# Nanobody design against Bemisia tabaci phosphatidylethanolamine-binding protein

The target is phosphatidylethanolamine-binding protein from Bemisia tabaci.

Target sequence: MGTHFLTALPSILNFRHLCIILVVLNQIFSTLSHTGDDILQFKLQTSNIVPLIIPIMPQHELSIVYKHTTVKCGNKINGYEMMEAPVEVTWPAKDDFYYTLFMIGPDSRVREQPIDRNWLHWLVTNIKGNDVGNGDEIAEYCGSLAGYEIGLHRLIYVAFENPSGKKVKLDLKRIDEEAPYEKRTKFDLLNFTKQYGMHKPVAANFAVLDLEFRLPGQ

Starting nanobody, numbered sequentially along the chain: QVQLQESGGGLVQSGGSLRLSCAASRNIFPGGSSGWYRQAPGNQRELVASISSFGLKYYVDSVKGRFTISRDIAENTVYLQMNSLNPEDTAVYYCKGKEHEGLILNTYWGKGTQVTVSS

Co-folded model of the target and the binder:
Amino acid sequence: MGTHFLTALPSILNFRHLCIILVVLNQIFSTLSHTGDDILQFKLQTSNIVPLIIPIMPQHELSIVYKHTTVKCGNKINGYEMMEAPVEVTWPAKDDFYYTLFMIGPDSRVREQPIDRNWLHWLVTNIKGNDVGNGDEIAEYCGSLAGYEIGLHRLIYVAFENPSGKKVKLDLKRIDEEAPYEKRTKFDLLNFTKQYGMHKPVAANFAVLDLEFRLPGQ
Amino acid sequence: QVQLQESGGGLVQSGGSLRLSCAASRNIFPGGSSGWYRQAPGNQRELVASISSFGLKYYVDSVKGRFTISRDIAENTVYLQMNSLNPEDTAVYYCKGKEHEGLILNTYWGKGTQVTVSS
């Protein structure tokens, strides 16, 4: 008698509450399953990139495709894979807006004591829309390993919206690929973007350089 | 071994145009950046324009809007279209090419071509 009464009462309430819970969970699941950007944002946070290196969580994945690999939210790459510039760089850009693209290594020389943070690998400003090829390359892409000791090093790619979506004039001399090592050390992304009013990182990605040994002259 | 050969230099009147060409002995331009430098007598060699393997272009302020760098990947050639020339553009123009060999960056220079702009 008591077990049947208790079972029947919870069963009635459980059925109506279960239906409501299933409807709410379906709504929540549908909302949460819309983008791969949730995985990117989780990995940017857990890899200590946002907010420590990129000040605000970007909404979108920055697509970075190299000749022999693709950047995939923290995948390991080697020096040969990054030596040449990417063959494709894209993000959800507004056609009439201008953007600035950065590639940095915050773990120069080593992650545990990053005395040369950040090592500036690439800087392209005044990119109109999603066409990186129309921008101004201020720091020429450099895939050199000179900034790193043996170990694991984050490589961060981020596109910022220019202030009001317009062109900016950067007070930074051109850095060629073969420029002296010191020209690319200690790049302060947070201060640089603040100085030029770049408050909105719109897209990012990262890889992990896995440097297992050093070739002569590297 | 890569050899770069410039052509298209010469004498031109102020306001005129020239088109420089740089042919590479093998196809290096997809795998590295290339560019044009110039050197006037008594001066250091200076960057004029560059084009990256991605196709990104860079120009020094003194030539911006007047010069256009381009390349033809299929012909192993880089070009510099020079418009609205003035006497300050008079120099020997050098082609520069770069090629990655594993983790090593190799840099190549042409022998240069003279551009003379008369007033």

All structures and effects on binding described here are computed, not measured.

Variant 1. G31E, G55F and K96N together give a large predicted loss against the starting design, the first incumbent. In CDR3, Asn96 gives up the salt bridge that Lys96 makes with target Glu178, and binder Lys98 loses its bridge to target Glu177. In CDR1, Glu31 brings a negative charge close to target Glu84, while Phe55 in CDR2, like the glycine before it, only grazes target Gly133. A poorer charge match with this acidic surface is the likely cause, though no edit is isolated.

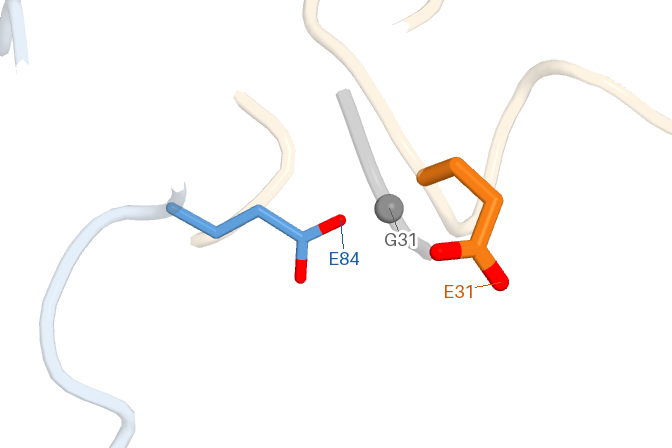
G31E beside target Glu84, with the old side chain in gray, the new one in orange and target residues in blue. Throughout, dashed lines are the polar contacts of just the one model drawn; some don't hold up in repeat predictions, and the text doesn't count them.

Variant 2. With S33H, K98H and I104H, predicted binding is reduced. In CDR1, His33 exchanges the serine's hydrogen bond to target Glu140 for bonds to Glu137 and Glu177. His98 hydrogen-bonds to target Glu178 but loses the lysine's salt bridges to Glu140, Glu177 and Glu178. Position 104 makes no lasting contact either way, and the nanobody shifts on the target. A mostly neutral histidine is probably a poor substitute for lysine among these carboxylates.

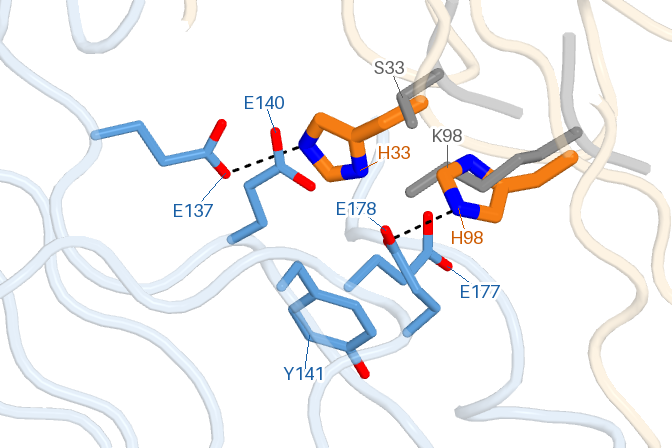
S33H and K98H with target Glu137, Glu140, Tyr141, Glu177 and Glu178.

Variant 3. The combination of S53R, Y58W and G102S is predicted to impair binding. Trp58 in CDR2 rests against target Arg174, as the tyrosine does. Arg53 gains only glancing contact with target Glu84 to Val87, and Ser102 in CDR3 stays at the fringe of target Tyr80 and Met83. The contacts do not explain the loss.

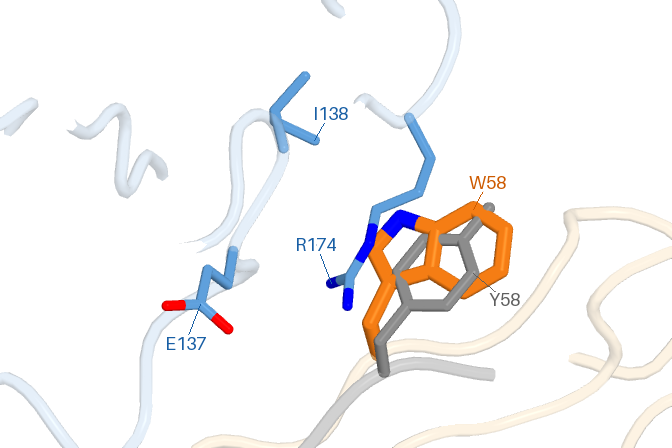
Y58W with target Glu137, Ile138 and Arg174.

Variant 4. T107P leaves predicted binding essentially unchanged. This CDR3 threonine has no persistent contact, and the proline merely brushes target Glu178. Binder Lys98 also settles against that glutamate, without evident benefit, so the starting design remains the incumbent.

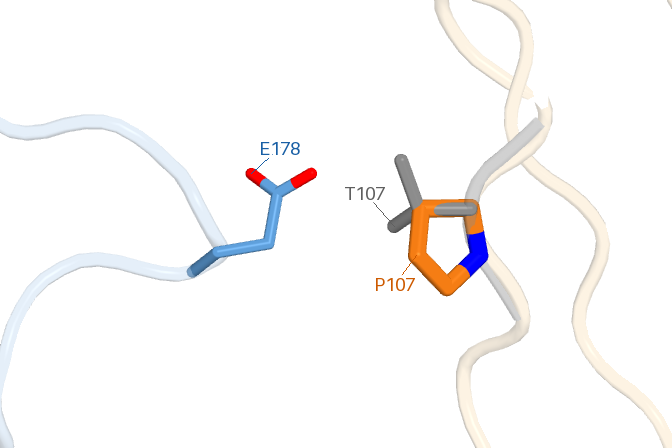
T107P beside target Glu178.

Variant 5. K98H, H100Y and G102W, all in CDR3, make the modelled interface deteriorate sharply. His98 again replaces the lysine's salt bridges with a hydrogen bond to target Glu178. Tyr100 loses the histidine's bond to target Glu177 and reaches the backbone of Gly143 and Ser144, while Trp102 only skims target Leu215 and Pro216. Both variants containing K98H fare poorly, which suggests that the charge matters, although neither tests it alone.

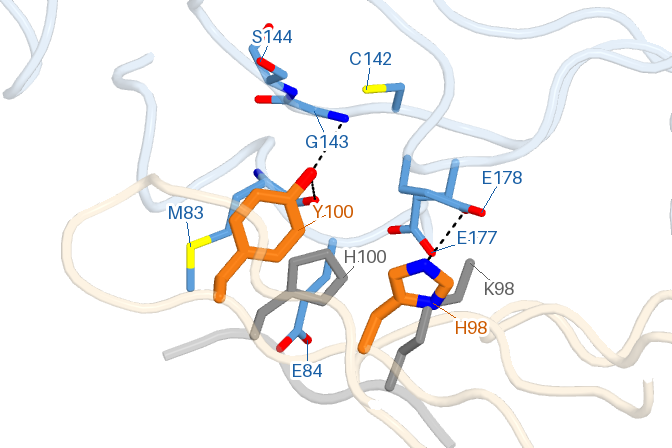
H100Y and K98H with target Met83, Glu84, Gly143, Ser144, Glu177 and Glu178.

Variant 6. With G32H, S33T and L56N, predicted binding is improved, and this variant becomes the incumbent. In CDR2, Leu56 lies against target Val124, Val132, Gly133, Gly135 and Glu137 without hydrogen bonding, whereas Asn56 bonds to the backbone of Val132, Gly133 and Gly135. A small amide plausibly suits this accessible backbone better than a hydrocarbon does. In CDR1, His32 meets target Glu84 and hydrogen-bonds to Glu177, where glycine has no stable contact, although binder His100 loses its own bond to Glu177. Thr33 leans on target Glu140 without the serine's hydrogen bond. All three edits are carried forward, and this comparison cannot divide the credit.

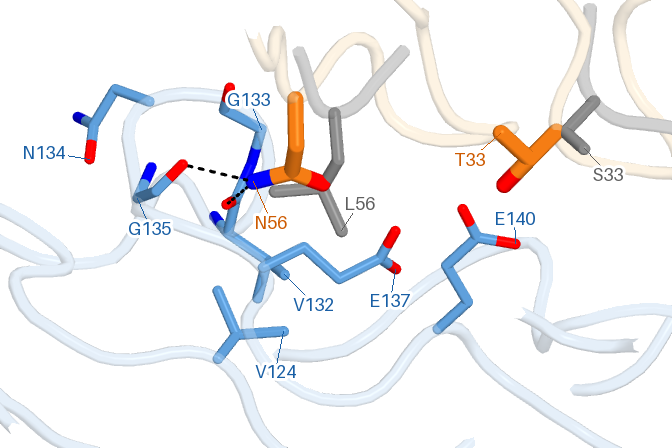
L56N and S33T with target Val124, Val132 to Gly135, Glu137 and Glu140.

Variant 7. S50K, F54A and L103I have no clear net effect on predicted binding. In CDR2, Phe54 occupies a largely hydrophobic patch formed by target Pro86 to Val89, Trp122 and Val132, which alanine vacates. In CDR3, Ile103 keeps the leucine's contacts with target Tyr80 and Met83 but drops Gly79 and Leu145. Lys50, replacing a serine that hardly reaches target Arg174, forms salt bridges with target Glu140 and Asp176. These may offset the lost packing, but none of the edits is kept.

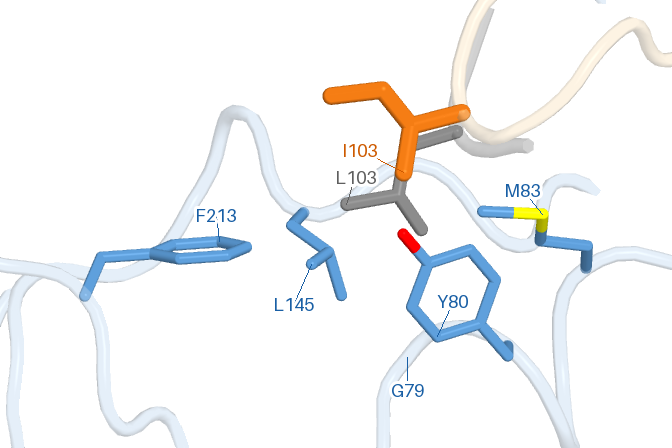
L103I with target Gly79, Tyr80, Met83, Leu145 and Phe213.

Variant 8. The predicted effect of L103M is neutral. Methionine preserves the leucine's contacts with target Gly79, Tyr80, Met83 and Leu145 and extends to Leu215 and Gln218. The extra reach toward the target's C-terminus appears to add little, and leucine stays.

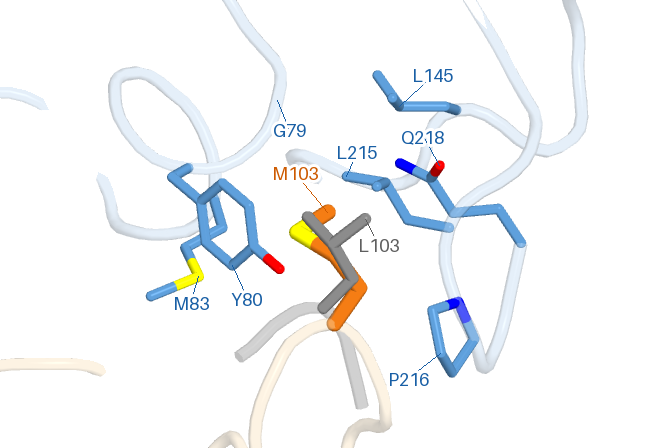
L103M with target Gly79, Tyr80, Met83, Leu145, Leu215 and Gln218.

Variant 9. S50D, S53T and L103D bring a predicted loss. Asp103 leaves the leucine's nonpolar site around target Tyr80 and Met83 and lies against Gln218 instead. Asp50 gains a salt bridge with target Arg174 but sits near the like charge of Glu140, and Thr53 is as peripheral as the serine. Lost hydrophobic contact and repulsion could both contribute.

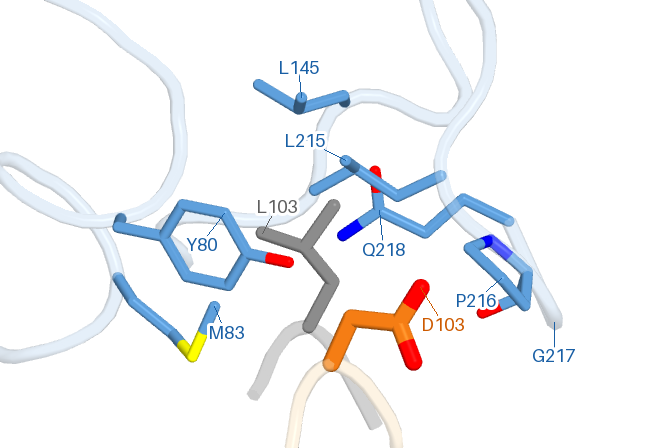
L103D with target Tyr80, Met83, Leu145 and Leu215 to Gln218.

Variant 10. For F54D, Y58E and G102R, the predicted effect is strongly negative. The nanobody can no longer be placed reliably on the target, so new contacts cannot be read. In the incumbent, Phe54 fills the hydrophobic patch, Tyr58 lies against target Arg174 and Gly102 is marginal. A charge in that patch is a plausible cause, but the other edits may share in the loss.

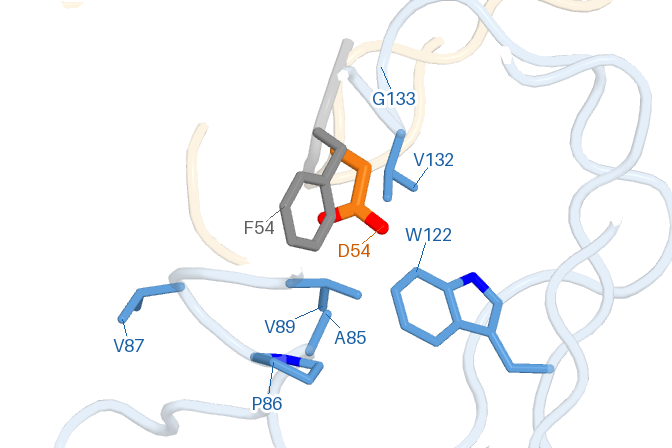
F54D laid onto the incumbent's pose, with target Ala85 to Val87, Val89, Trp122, Val132 and Gly133.

Variant 11. After G31H, S52A and T107P, predicted binding is about the same. His31 makes fuller contact with target Glu84 than glycine does, while binder positions 52 and 107 remain at the edge of the interface. Elsewhere, binder His100 gains a hydrogen bond to the backbone of target Met83, and Lys98 loses its salt bridge with target Glu178. These changes may cancel, and the incumbent stands.

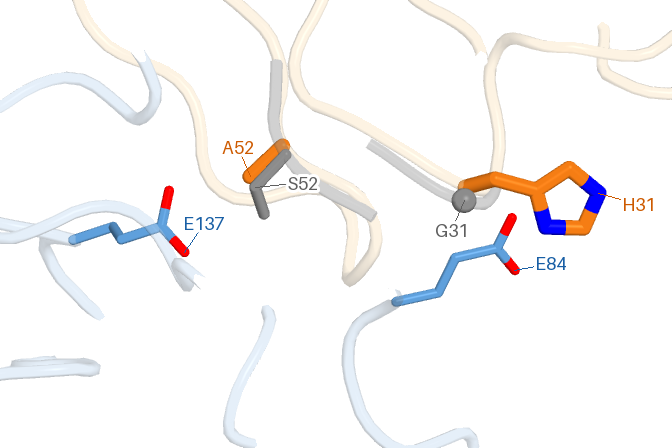
G31H and S52A with target Glu84 and Glu137.

Variant 12. F54D alone produces a large predicted loss. Again no dependable binding arrangement emerges, so this edit is enough to cause the kind of loss seen in variant 10. The likely reason is that a carboxylate is costly to remove from water, and target Val89, Trp122 and Val132, which surround the phenylalanine, offer no countercharge.

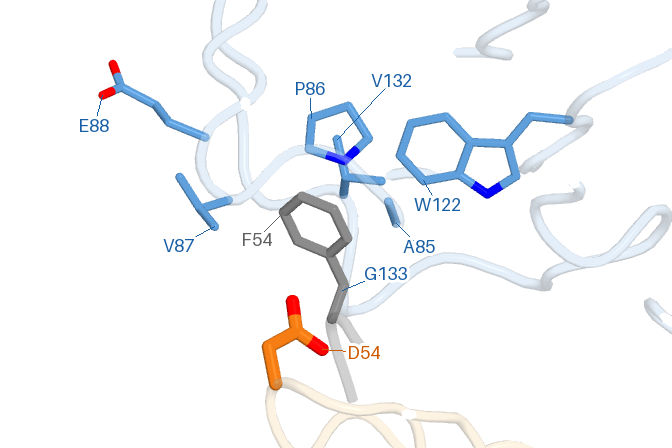
F54D with target Ala85 to Glu88, Trp122, Val132 and Gly133.

Variant 13. F54Y is predicted to impair binding. Tyrosine keeps contact with target Pro86, Trp122 and Val132 and adds a hydrogen bond to the Pro86 backbone, but loses Val87, Glu88 and Val89. Binder His32 and Lys98 also lose packing against target Glu84 and Glu178, respectively. The hydroxyl may make the ring too long or too polar to sit well here, despite the new bond.

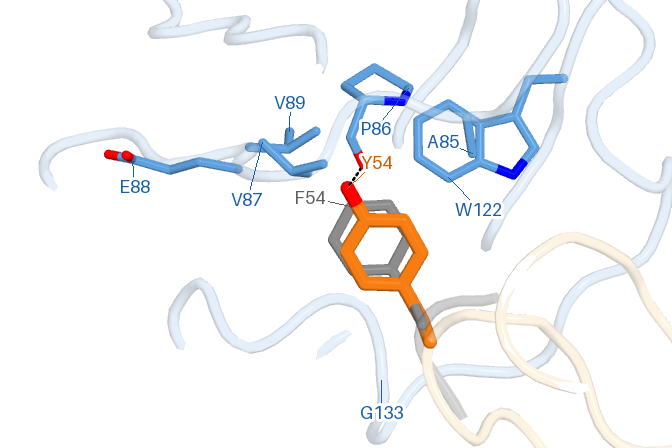
F54Y with target Ala85 to Val89, Trp122 and Gly133.

Variant 14. F54M yields a predicted gain and is carried forward in the new incumbent. Methionine keeps the phenylalanine's contacts with target Val89, Trp122 and Val132 and gives up Pro86, Val87 and Glu88. The narrower footprint does not itself explain the gain. One reading is that a flexible nonpolar chain fits the core of the patch more easily than a rigid ring.

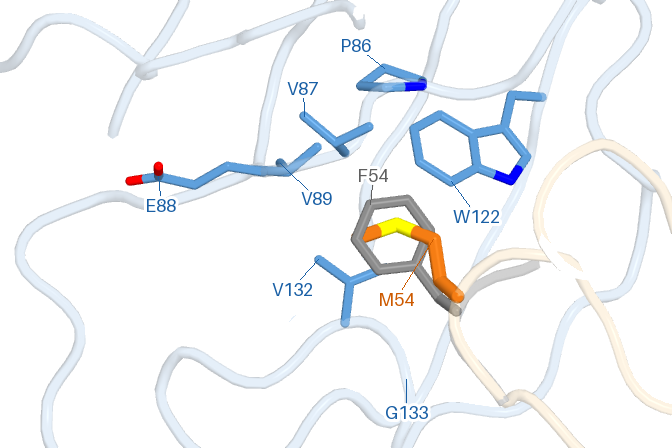
F54M with target Pro86 to Val89, Trp122, Val132 and Gly133.

Variant 15. With S53G, N56S and L105H, the modelled interface deteriorates. The shorter Ser56 side chain still bonds to the backbone of target Val132 but not to Gly133 or Gly135, although the binder's main chain makes new bonds along this stretch. Gly53 loses a faint contact with target Ala85. In CDR3, His105 replaces the leucine's packing against target Glu177 with a hydrogen bond, while binder His32 loses its bond to that residue. The new bonds apparently do not make up for the old, but the edits cannot be separated.

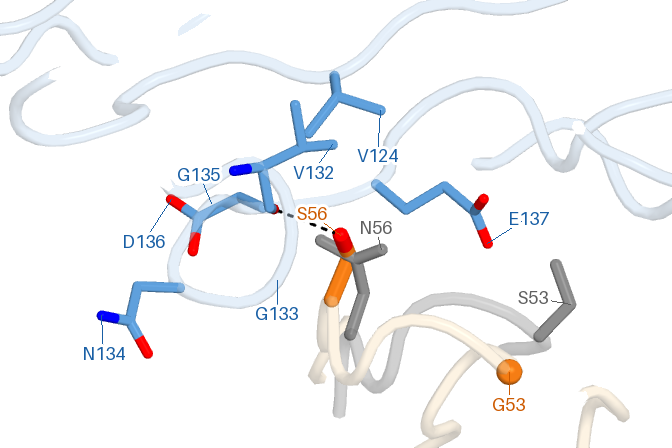
N56S and S53G with target Val124 and Val132 to Glu137.

Variant 16. N56L restores the starting residue, and predicted binding is greatly reduced. Leucine regains its original contacts, including target Val124, but its side chain cannot hydrogen-bond to the backbone of Val132, Gly133 and Gly135. This single edit isolates the value of Asn56 in the incumbent and suggests that L56N contributes substantially to the gain in variant 6.

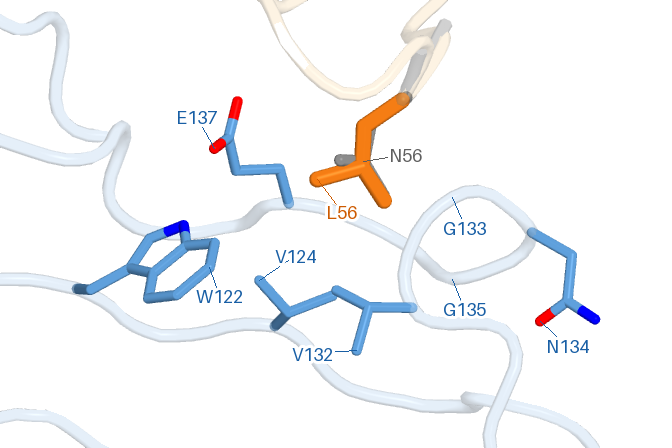
N56L with target Trp122, Val124, Val132 to Gly135 and Glu137.

Variant 17. L103M, now alongside binder Met54, again leaves predicted binding unchanged. Both side chains touch target Gly79, Tyr80, Met83 and Leu215, and methionine adds Gln218. Either hydrophobic residue seems adequate, and the incumbent keeps leucine.

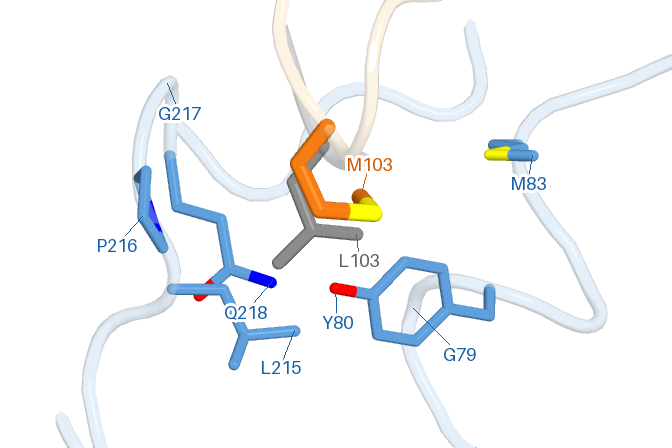
L103M with target Gly79, Tyr80, Met83 and Leu215 to Gln218.

Variant 18. G31S gives neither a clear predicted gain nor a loss. Serine sits more closely against target Glu84 than glycine does, but neighbouring binder His32 loses its contact with that residue. One contact seems simply to replace the other, and the edit is not kept.

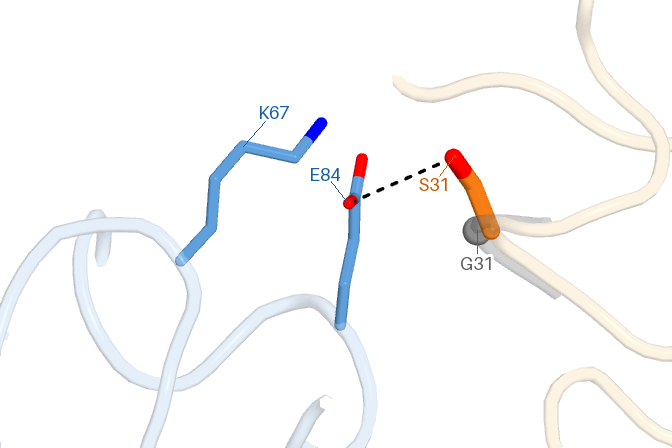
G31S with target Lys67 and Glu84.

The best design overall is variant 14, which carries G32H, S33T, F54M and L56N. Its predicted binding is greatly improved over the start, and its interface is modelled with confidence.

Final sequence: QVQLQESGGGLVQSGGSLRLSCAASRNIFPGHTSGWYRQAPGNQRELVASISSMGNKYYVDSVKGRFTISRDIAENTVYLQMNSLNPEDTAVYYCKGKEHEGLILNTYWGKGTQVTVSS

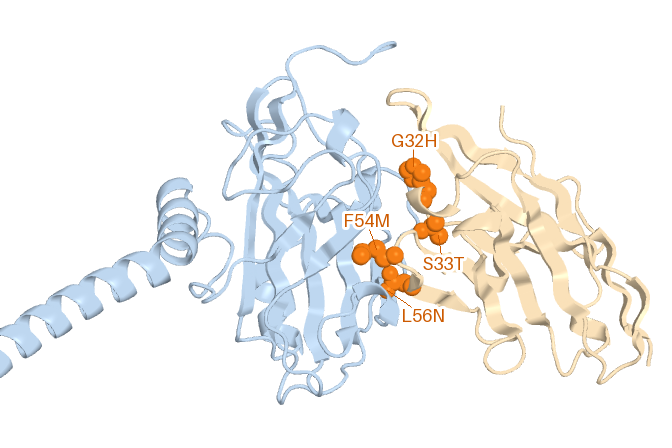
The whole final complex, with the target in pale blue, the binder in pale orange and side chains that differ from the start as orange spheres.

Against this target, the predictions favor two different chemistries close together in CDR2, each supported by single edits. Binder position 54 does best with a nonpolar side chain against target Val89, Trp122 and Val132, with methionine ahead of phenylalanine, tyrosine behind and aspartate far behind. Alanine is tolerated in the one combination tested, which also adds salt bridges. Position 56 favors asparagine, whose amide bonds to the backbone of target Val132, Gly133 and Gly135.

With less direct support, the predictions also favor binder Lys96 and Lys98 facing the acidic cluster of target Glu140, Glu177 and Glu178, and leucine or methionine at position 103 against target Tyr80 and Met83. Binder His32, Thr33, Tyr58, His100 and Leu105 complete the interface, though their separate contributions are untested. The changes to avoid are charges in the hydrophobic patches, acidic residues beside the target's glutamates, removal of the CDR3 lysines, and leucine in place of the amide at position 56.